Mutating a nanobody against a Streptomyces AsnC family protein

The target was an AsnC family protein from Streptomyces, possibly a single domain of it: MSSNGGPDDSGEEGPHPELCDFCGAVIPGGTVEWLALVRDSSAIHAVDPRLNGKRMLVGCSREHLARLVEQYKCRPFVAAELWAGKIMRALQRHPEGISEEDLAAETGLSAEQVQRAVMWHNIEARRWLEQYGQNEDDGHDGSQ

The starting nanobody, numbered sequentially rather than by an antibody scheme, was: EVQLVESGGGLVQAGGSLRLSCVASGITIKSRNMAWYRQPPGNERDWVATITEYGTIYADSVKGRFTVSRDNAKNTLYLQMNSLEPEDTATYYCWDREDDIWGQGTLVTVSS

In silico complex, binder last:
């Protein structure tokens, strides 16, 4: 069962239909009809790393999906946030610690990206939570 | 106010061991991302290791020889340094990036 704002609740086993990410309404018929894949730098996927940085949105109507997509377009995409998520997941597998080189190899990040992501996690995540502000960190979507 | 105080530096022969302490006041170090840096004589400050809520990342040059730990009850960050080499000679600093606070540093000299 999915619990977070992530998509991918489509596997129907027993009586569990999809819910609209916008309003929470049950989507009838067991088939999700309104889907979108949006960028989300906070999204780390447990199974398929190619989906890291992406979130599947489910809407009960075209209008609700469009509103969801617009909400995500207004959110900053911060590359360092995504890199920090990959690093945190890797660190959980190494309770004894890990070298910068081995961490970079495991996450696919450069040493510079690792350093920036650790810095971002300390400062920008806490600052964001306190102020509900956004932080643009690379040349991606600087619309905040 | 936040303050970090390092101690435990000194003169040690190559191959020896030393443990540095960084006592924090004004903050609780539990779960904070904190780091050790060092500054060799006449050189820029180099990163040594970062400890996070989820684990520790080491510079390649010290992995396997240095270990970072913290004692939350004493609000103290430690750097255990083993198999010391002359190249480890430096002033060692602990750092809390969130508040941008550095300690005064503690000098480690490794003789050959």
């Amino acid at each position: 069962m999915s619990s977070n704002g992530g998509p991918d609740d489509s596997g129907e086993e027993g009586p569990h239909p999809e819910l609209c990410d916008f309003c929470g309404a049950v989507i009838p018929g067991g088939t999700v009809e309104w889907l979108a894949l949006v960028r989300d730098s906070s999204a780390i996927h447990a199974v398929d790393p190619r989906l890291n940085g992406k979130r599947m949105l489910v809407g009960c109507s075209r209008e609700h999906l469009a509103r969801l997509v617009e909400q995500y377009k207004c959110r900053p995409f911060v590359a360092a946030e995504l890199w920090a998520g990959k690093i945190m997941r890797a660190l959980q597998r190494h309770p004894e610690g890990i070298s910068e080189e081995d961490l970079a190899a495991e996450t696919g990040l450069s040493a510079e990206q690792v350093q920036r992501a650790v810095m971002w996690h300390n400062i920008e995540a806490r600052r964001w939570l306190e102020q509900y502000g956004q932080n643009e960190d690379d040349g991606h979507d600087g619309s905040q | 106010e936040v303050q970090l105080v390092e101690s435990g530096g000194g003169l040690v022969q190559a191959g020896g061991s030393l443990r540095l302490s960084c006592v924090a006041s004004g903050i609780t170090i539990k779960s904070r991302n904190m780091a050790w840096y060092r500054q060799p004589p006449g050189n820029e400050r180099d990163w040594v290791a970062t400890i996070t809520e989820y684990g520790t990342i080491y510079a390649d040059s010290v992995k396997g020889r240095f270990t970072v730990s913290r004692d939350n009850a004493k609000n103290t960050l430690y750097l255990q340094m083993n198999s010391l080499e002359p190249e480890d000679t430096a002033t060692y600093y602990c750092w809390d990036r969130e508040d941008d606070i550095w300690g005064q540093g503690t000098l480690v000299t490794v003789s050959s």

All structures and binding effects described here came from prediction, and none was measured.

The first mutant, Y54E with G55Q, made predicted binding weaker. In the binder's CDR2, Tyr54 had rested against target Met88, Leu91 and Gln92, while Gly55 had grazed Leu91. The mutant could not be placed reliably on the target. A charged glutamate may have suited this largely nonpolar helical surface poorly, though the glutamine could also have been responsible. The starting design remained the running best.

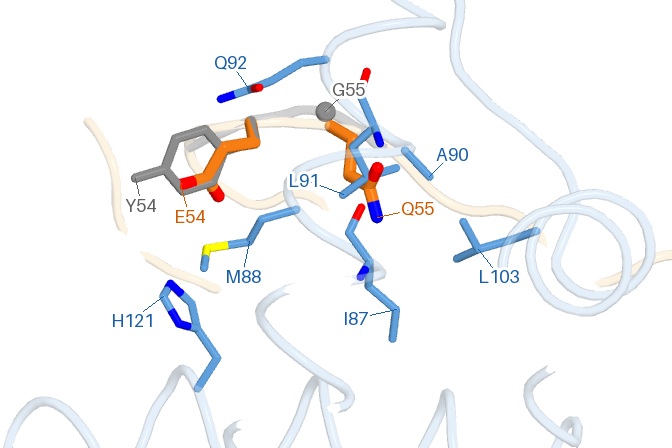
Y54E and G55Q laid onto the earlier pose near target Met88, Leu91 and Gln92, with old side chains gray, new ones orange and target residues blue. In every panel, a dashed line is a polar contact in that particular model; the text counts only contacts that most of the models share.

It seemed that N33G and R97G, when placed together in the running best, were favorable to predicted binding. Asn33 in CDR1 had packed against and hydrogen-bonded to target Asn122, and Arg97 in CDR3 had lain against target Met119. The glycines only brushed the target, Gly33 at Asn122 and Gly97 at Asn122 and Ile123. These thinner contacts did not explain the gain. Both mutations were carried forward in the new running best.

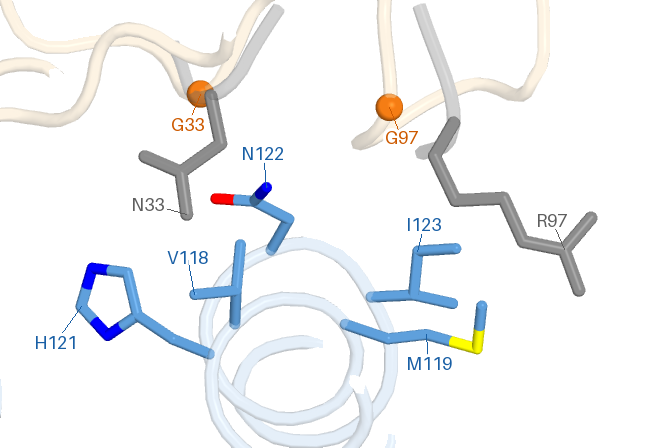
N33G and R97G beside target Met119, Asn122 and Ile123.

Y58N probably impaired binding, according to the prediction. Tyr58 in CDR2 had packed against target Gly97 and formed backbone-to-backbone hydrogen bonds with target Ile98 and Glu100. With asparagine, no dependable pose emerged. Asparagine has the same backbone groups, so the aromatic ring may have helped hold this segment against the target's loop. Tyr58 was kept.

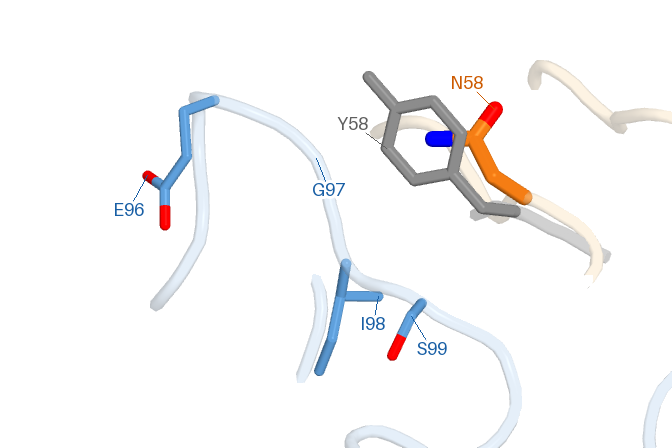
Y58N beside the target loop from Glu96 to Ser99.

G33H with T56W made computed binding weaker. In place of glycine's slight touch on target Asn122, His33 hydrogen-bonded to the backbone of target Val118. Trp56 in CDR2 kept threonine's backbone bond with target Ile98 and added packing on target Glu96 and Gly97. However, the binder shifted, and its Ile57 lost contact with target Glu100. The new contacts may have come at the expense of the overall fit, and neither mutation was kept.

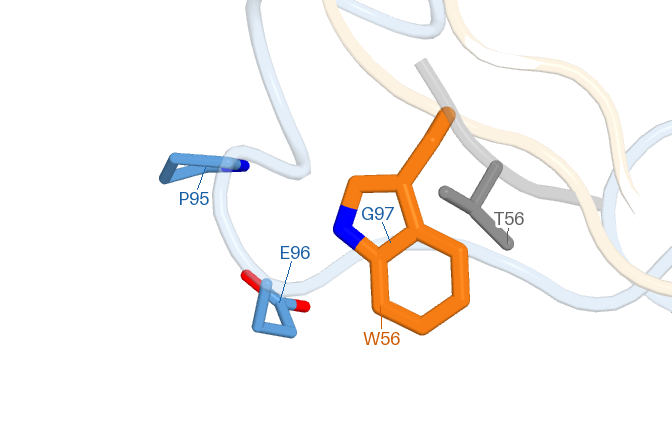
T56W beside target Pro95, Glu96 and Gly97.

In the running best, the CDR3 pair G97R and E98D seemed unfavorable to predicted binding. The restored Arg97 merely skimmed target Asn122. Binder Glu98 had packed on Asn122 and hydrogen-bonded through its backbone to target Arg126, whereas Asp98 held no consistent contact in the shifted pose. Either the bulkier arginine or the shorter acid could have unsettled the loop. The pair was dropped.

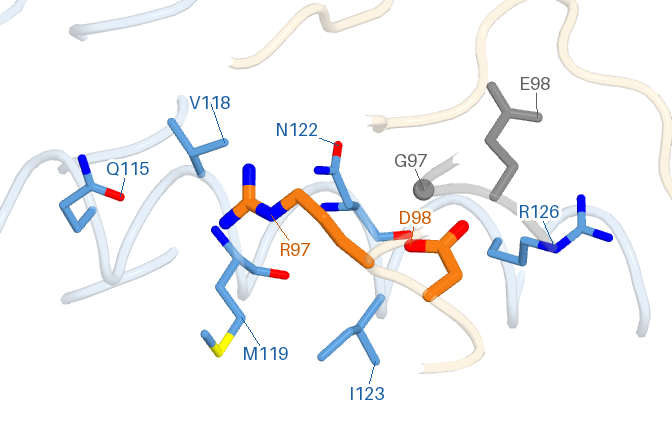
G97R and E98D near target Asn122, Ile123 and Arg126.

G55Q with D99G probably impaired binding severely, as modelled, and was discarded. Binder Gly55 had lightly touched target Leu91, and Asp99 in CDR3 had formed a salt bridge with target Arg126. The mutant had no trustworthy pose. Glycine removed the charge needed for that bridge, while glutamine added bulk where a tight turn may have required glycine, so either could have been costly.

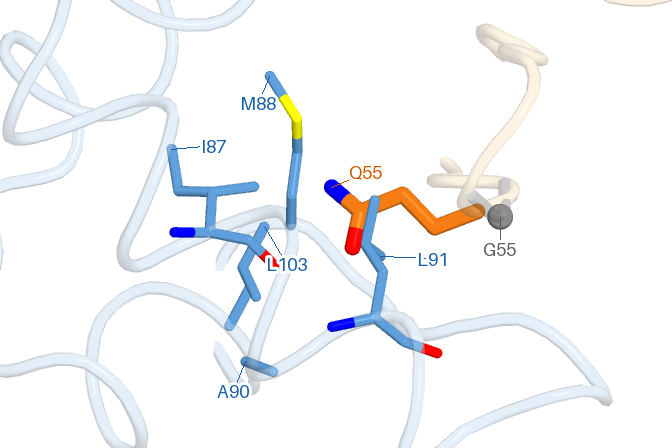
G55Q laid onto the earlier pose near target Ile87, Met88 and Leu91.

G55W with T56H made predicted binding much weaker. Binder Gly55 had sat at the edge of target Leu91, and Thr56 had paired its backbone with target Ile98. With rings at both positions, the binding position became uncertain. Every mutant that replaced Gly55 had fared poorly, which suggested a need for glycine's small size or flexibility, although each also carried another mutation. The running best stood.

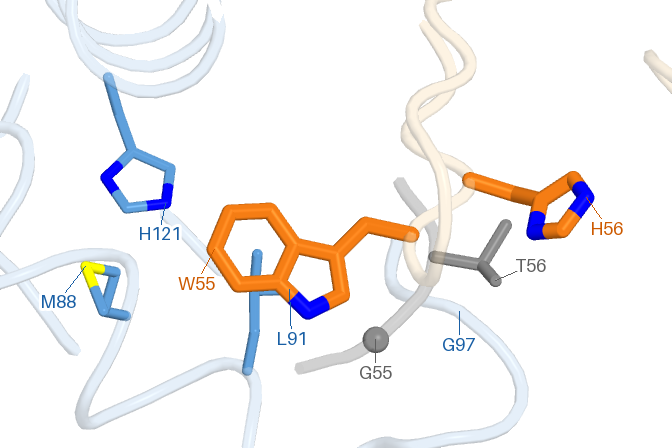
G55W and T56H near target Met88, Leu91, Gly97 and His121.

It seemed that I57N and Y58D, placed in the running best, were strongly unfavorable to predicted binding. Ile57 in CDR2 had nestled against target Leu91, Glu100 and Leu103, while Tyr58 had run along the target's loop. No reliable complex was obtained. Asparagine would be a poor partner for the leucines, and aspartate would bring negative charge near Glu100, both plausible reasons for the loss. Neither was retained.

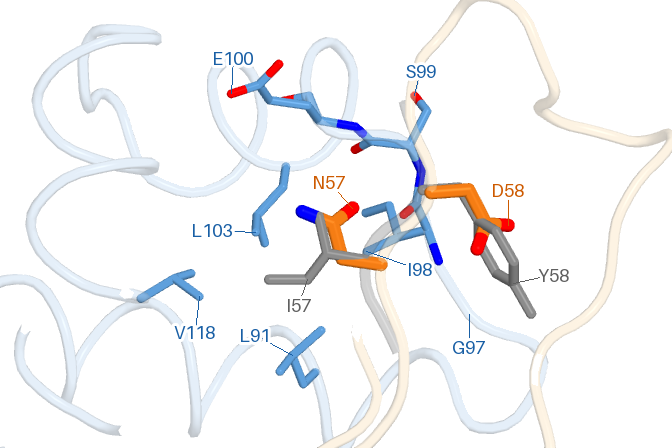
I57N and Y58D laid onto the earlier pose near target Leu91, Ile98, Glu100 and Leu103.

S31G with E98D probably made little difference to modelled binding. Position 31 in CDR1 had no lasting target contact as either serine or glycine. Binder Asp98 kept glutamate's packing on target Asn122 and met target Arg126 with packing and a salt bridge in place of a backbone hydrogen bond. Aspartate therefore looked tolerable here, which pointed toward arginine as the trouble in the earlier G97R and E98D mutant. The running best was unchanged.

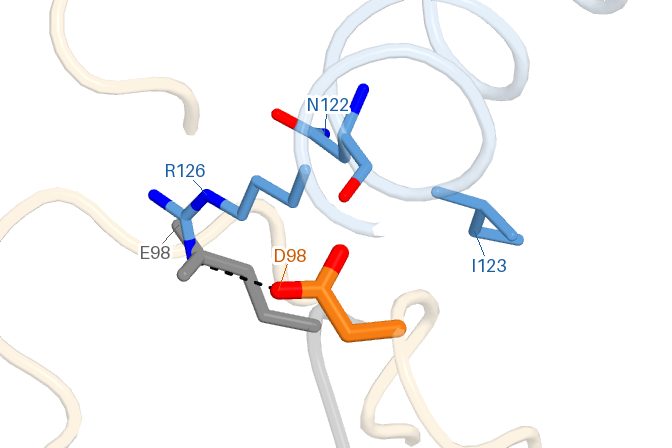
E98D beside target Asn122, Ile123 and Arg126.

T52E made computed binding far weaker. Thr52 in CDR2 had made only glancing contact with target Leu91 and Asn122, yet glutamate left the binder without a credible pose. A longer, charged side chain may have been hard to fit between the target's helices without losing its surrounding water. Even a lightly engaged position could thus be restrictive, and Thr52 stayed.

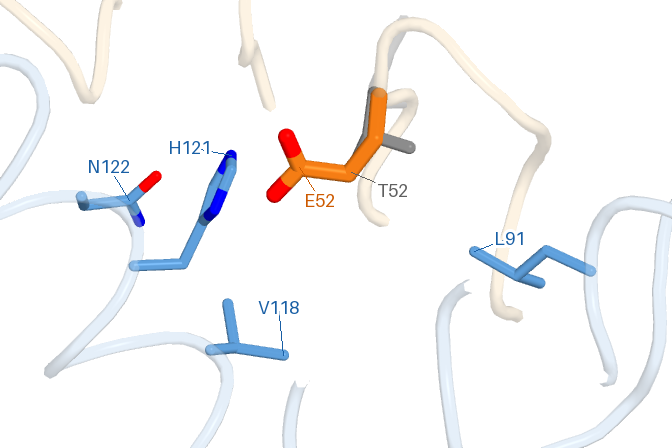
T52E among target Leu91, Val118, His121 and Asn122.

Y54L and I57L, introduced together into the running best, seemed highly unfavorable to predicted binding. Binder Tyr54 had packed on target Met88, Leu91 and His121, and Ile57 on target Leu91, Glu100 and Leu103. Although both replacements were hydrophobic, the mutant could not be positioned with confidence and was set aside. Shape evidently mattered too, perhaps the flat ring of tyrosine, the branching of isoleucine, or both.

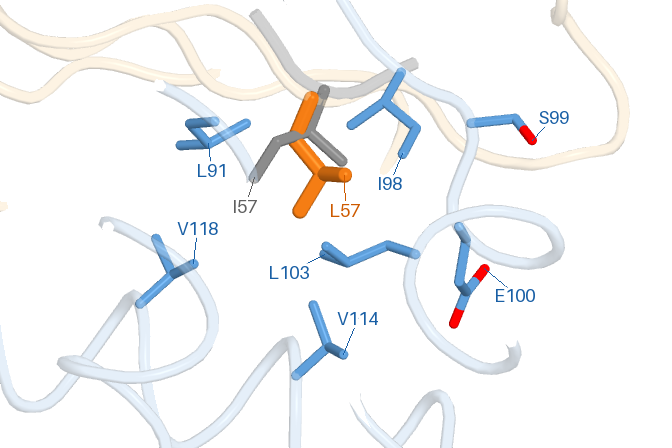
I57L near target Leu91, Ile98, Glu100 and Leu103.

Y54E with D99N probably impaired binding in the model. The pair removed the binder's ring from target Met88, Leu91 and His121 and neutralized the aspartate that had paired with target Arg126. The pose was again unresolved. The result agreed with a preference for tyrosine at 54, but the missing charge could also have accounted for it. Both original residues were kept.

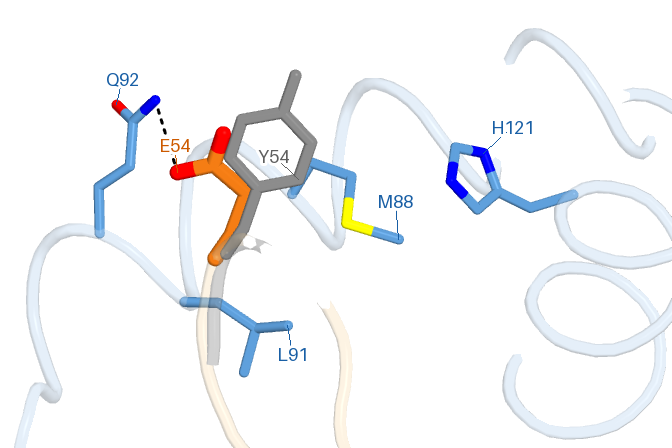
Y54E near target Met88, Leu91, Gln92 and His121.

G97R with D99N made predicted binding weaker. Binder Arg97 engaged the target more than glycine had, packing on Val118 and Asn122, hydrogen-bonding to the Val118 backbone and reaching Arg126 through its own backbone. Binder Asn99, however, barely reached Arg126, so the salt bridge was gone, and the pose moved. Adding positive charge and removing negative charge near a target arginine may have outweighed the extra contacts. The mutant was not carried forward.

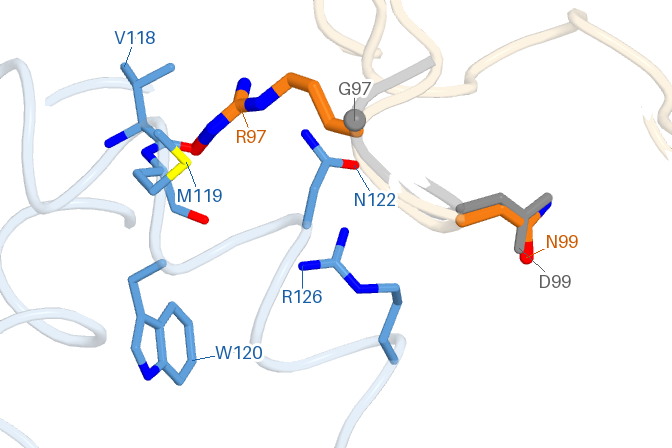
G97R and D99N near target Val118, Asn122 and Arg126.

It seemed that T50F, when placed in the running best, was favorable to predicted binding. Thr50 in CDR2 had scarcely touched target Val118 and Asn122, whereas phenylalanine packed against Val118 and Met119. The ring plausibly filled spare room over these nonpolar side chains. Elsewhere, binder Trp47 gained packing on target Gln115, Thr52 met target Met88 and Glu53 hydrogen-bonded to target His121. Binder Arg32 no longer sat near the like-charged target Arg126, though Tyr54 lost its contact with target Leu91. This mutant became the running best.

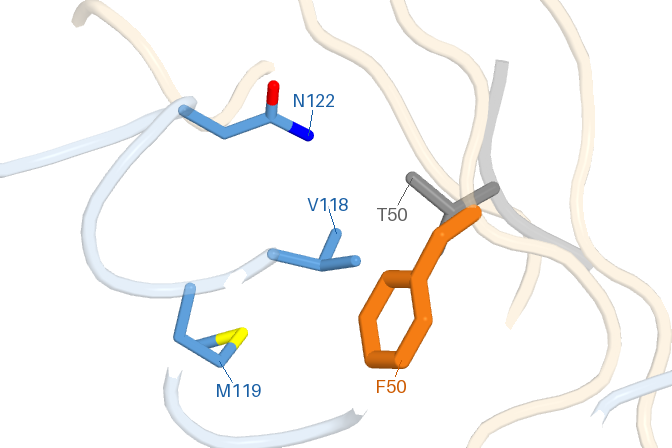
T50F beside target Val118, Met119 and Asn122.

S31G with G33W probably improved binding, by the prediction. Where Gly33 had only brushed target Asn122, Trp33 packed against target Ala84, Ile87, Val118 and His121, hydrogen-bonded to His121 and bonded through its backbone to Asn122. Binder Gly31 made a backbone hydrogen bond to His121, where serine had held no steady contact. As the pose shifted, binder Phe50 moved from target Val118 and Met119 to Val114, Trp47 moved from target Gln115 to Ala111, and Arg32 settled on Asn122. A broad ring spanning two helices was a plausible source of the gain, but Gly31 may have contributed. Both mutations entered the running best.

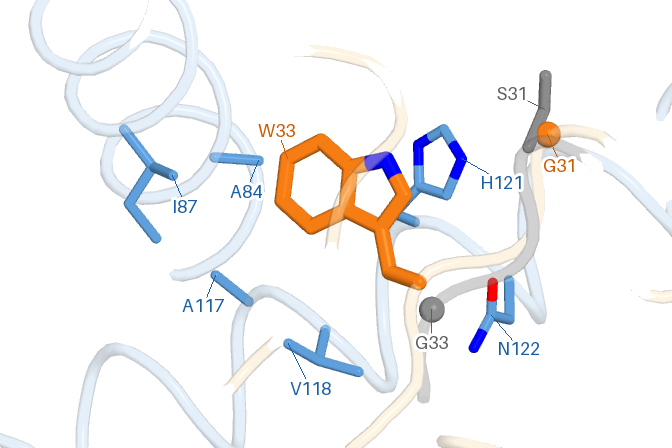
G33W and S31G near target Ala84, Ile87, Val118 and His121, with the old binder laid onto the new pose.

R32T with W33V made predicted binding much weaker. Binder Thr32 only grazed target Asn122, on which arginine had packed. Val33 packed on Asn122 and kept the backbone bond to it, but lost tryptophan's contacts with Ala84, Ile87, Val118 and His121. Binder Gly31, Trp47 and Phe50 also lost their holds on target His121, Ala111 and Val114, respectively. Valine was presumably too small to replace the ring, although the arginine's share was not separated. Both mutations were rejected.

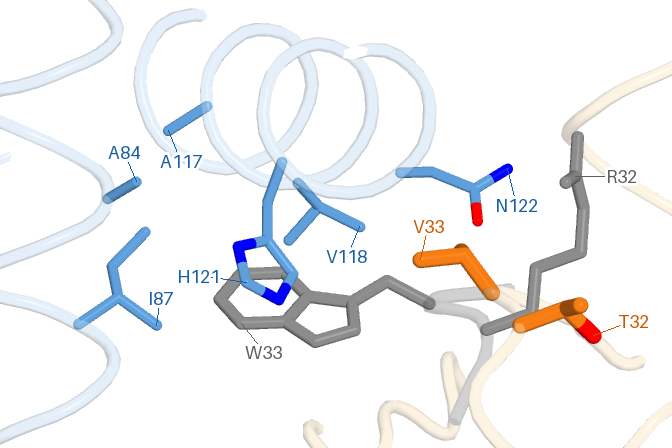
W33V and R32T near target Ile87, Val118, His121 and Asn122.

The best design overall carried S31G, N33W, T50F and R97G relative to the start. It was predicted to bind far better, and its interface was modelled with confidence.

Its sequence was: EVQLVESGGGLVQAGGSLRLSCVASGITIKGRWMAWYRQPPGNERDWVAFITEYGTIYADSVKGRFTVSRDNAKNTLYLQMNSLEPEDTATYYCWDGEDDIWGQGTLVTVSS

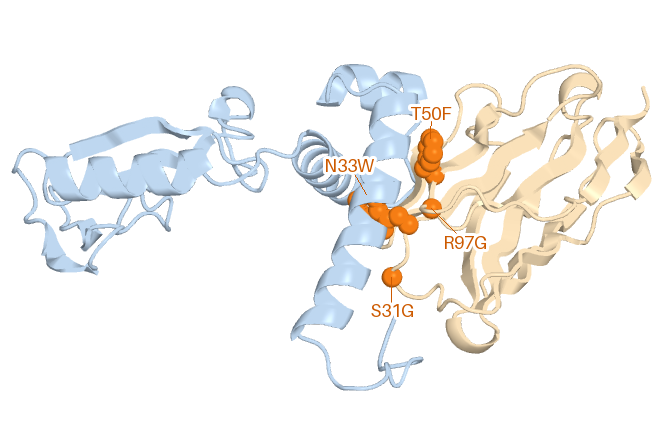
The final complex, with the target pale blue, the binder pale orange and the side chains that differ from the start as orange spheres.

On this target, the predictions favored well-fitted nonpolar side chains against the helices. In the final model, binder Trp33 covered target Ala84, Ile87, Val118 and His121, Phe50 lay on Val114 and Gln115, Tyr54 on Met88 and Leu91, and Ile57 among Ile87, Leu91, Ile98, Leu103 and Val114. Binder Trp47 and Trp95 added packing but were never varied. The predictions also favored preserving Thr56 and Tyr58, whose backbones paired with the target around Ile98, along with a small threonine at binder position 52 and glycines at 31, 55 and 97. Acidic CDR3 residues appeared to suit target Arg126, with binder Glu98 supplying the final salt bridge.

The predictions disfavored glutamate at binder position 52 and asparagine at 58, each tested alone. With less certainty, because the mutations came in pairs, they argued against replacing Tyr54 or Ile57 even with leucine, enlarging positions 55 and 56, shrinking Arg32 and Trp33, restoring Arg97, or removing the charge of Asp99.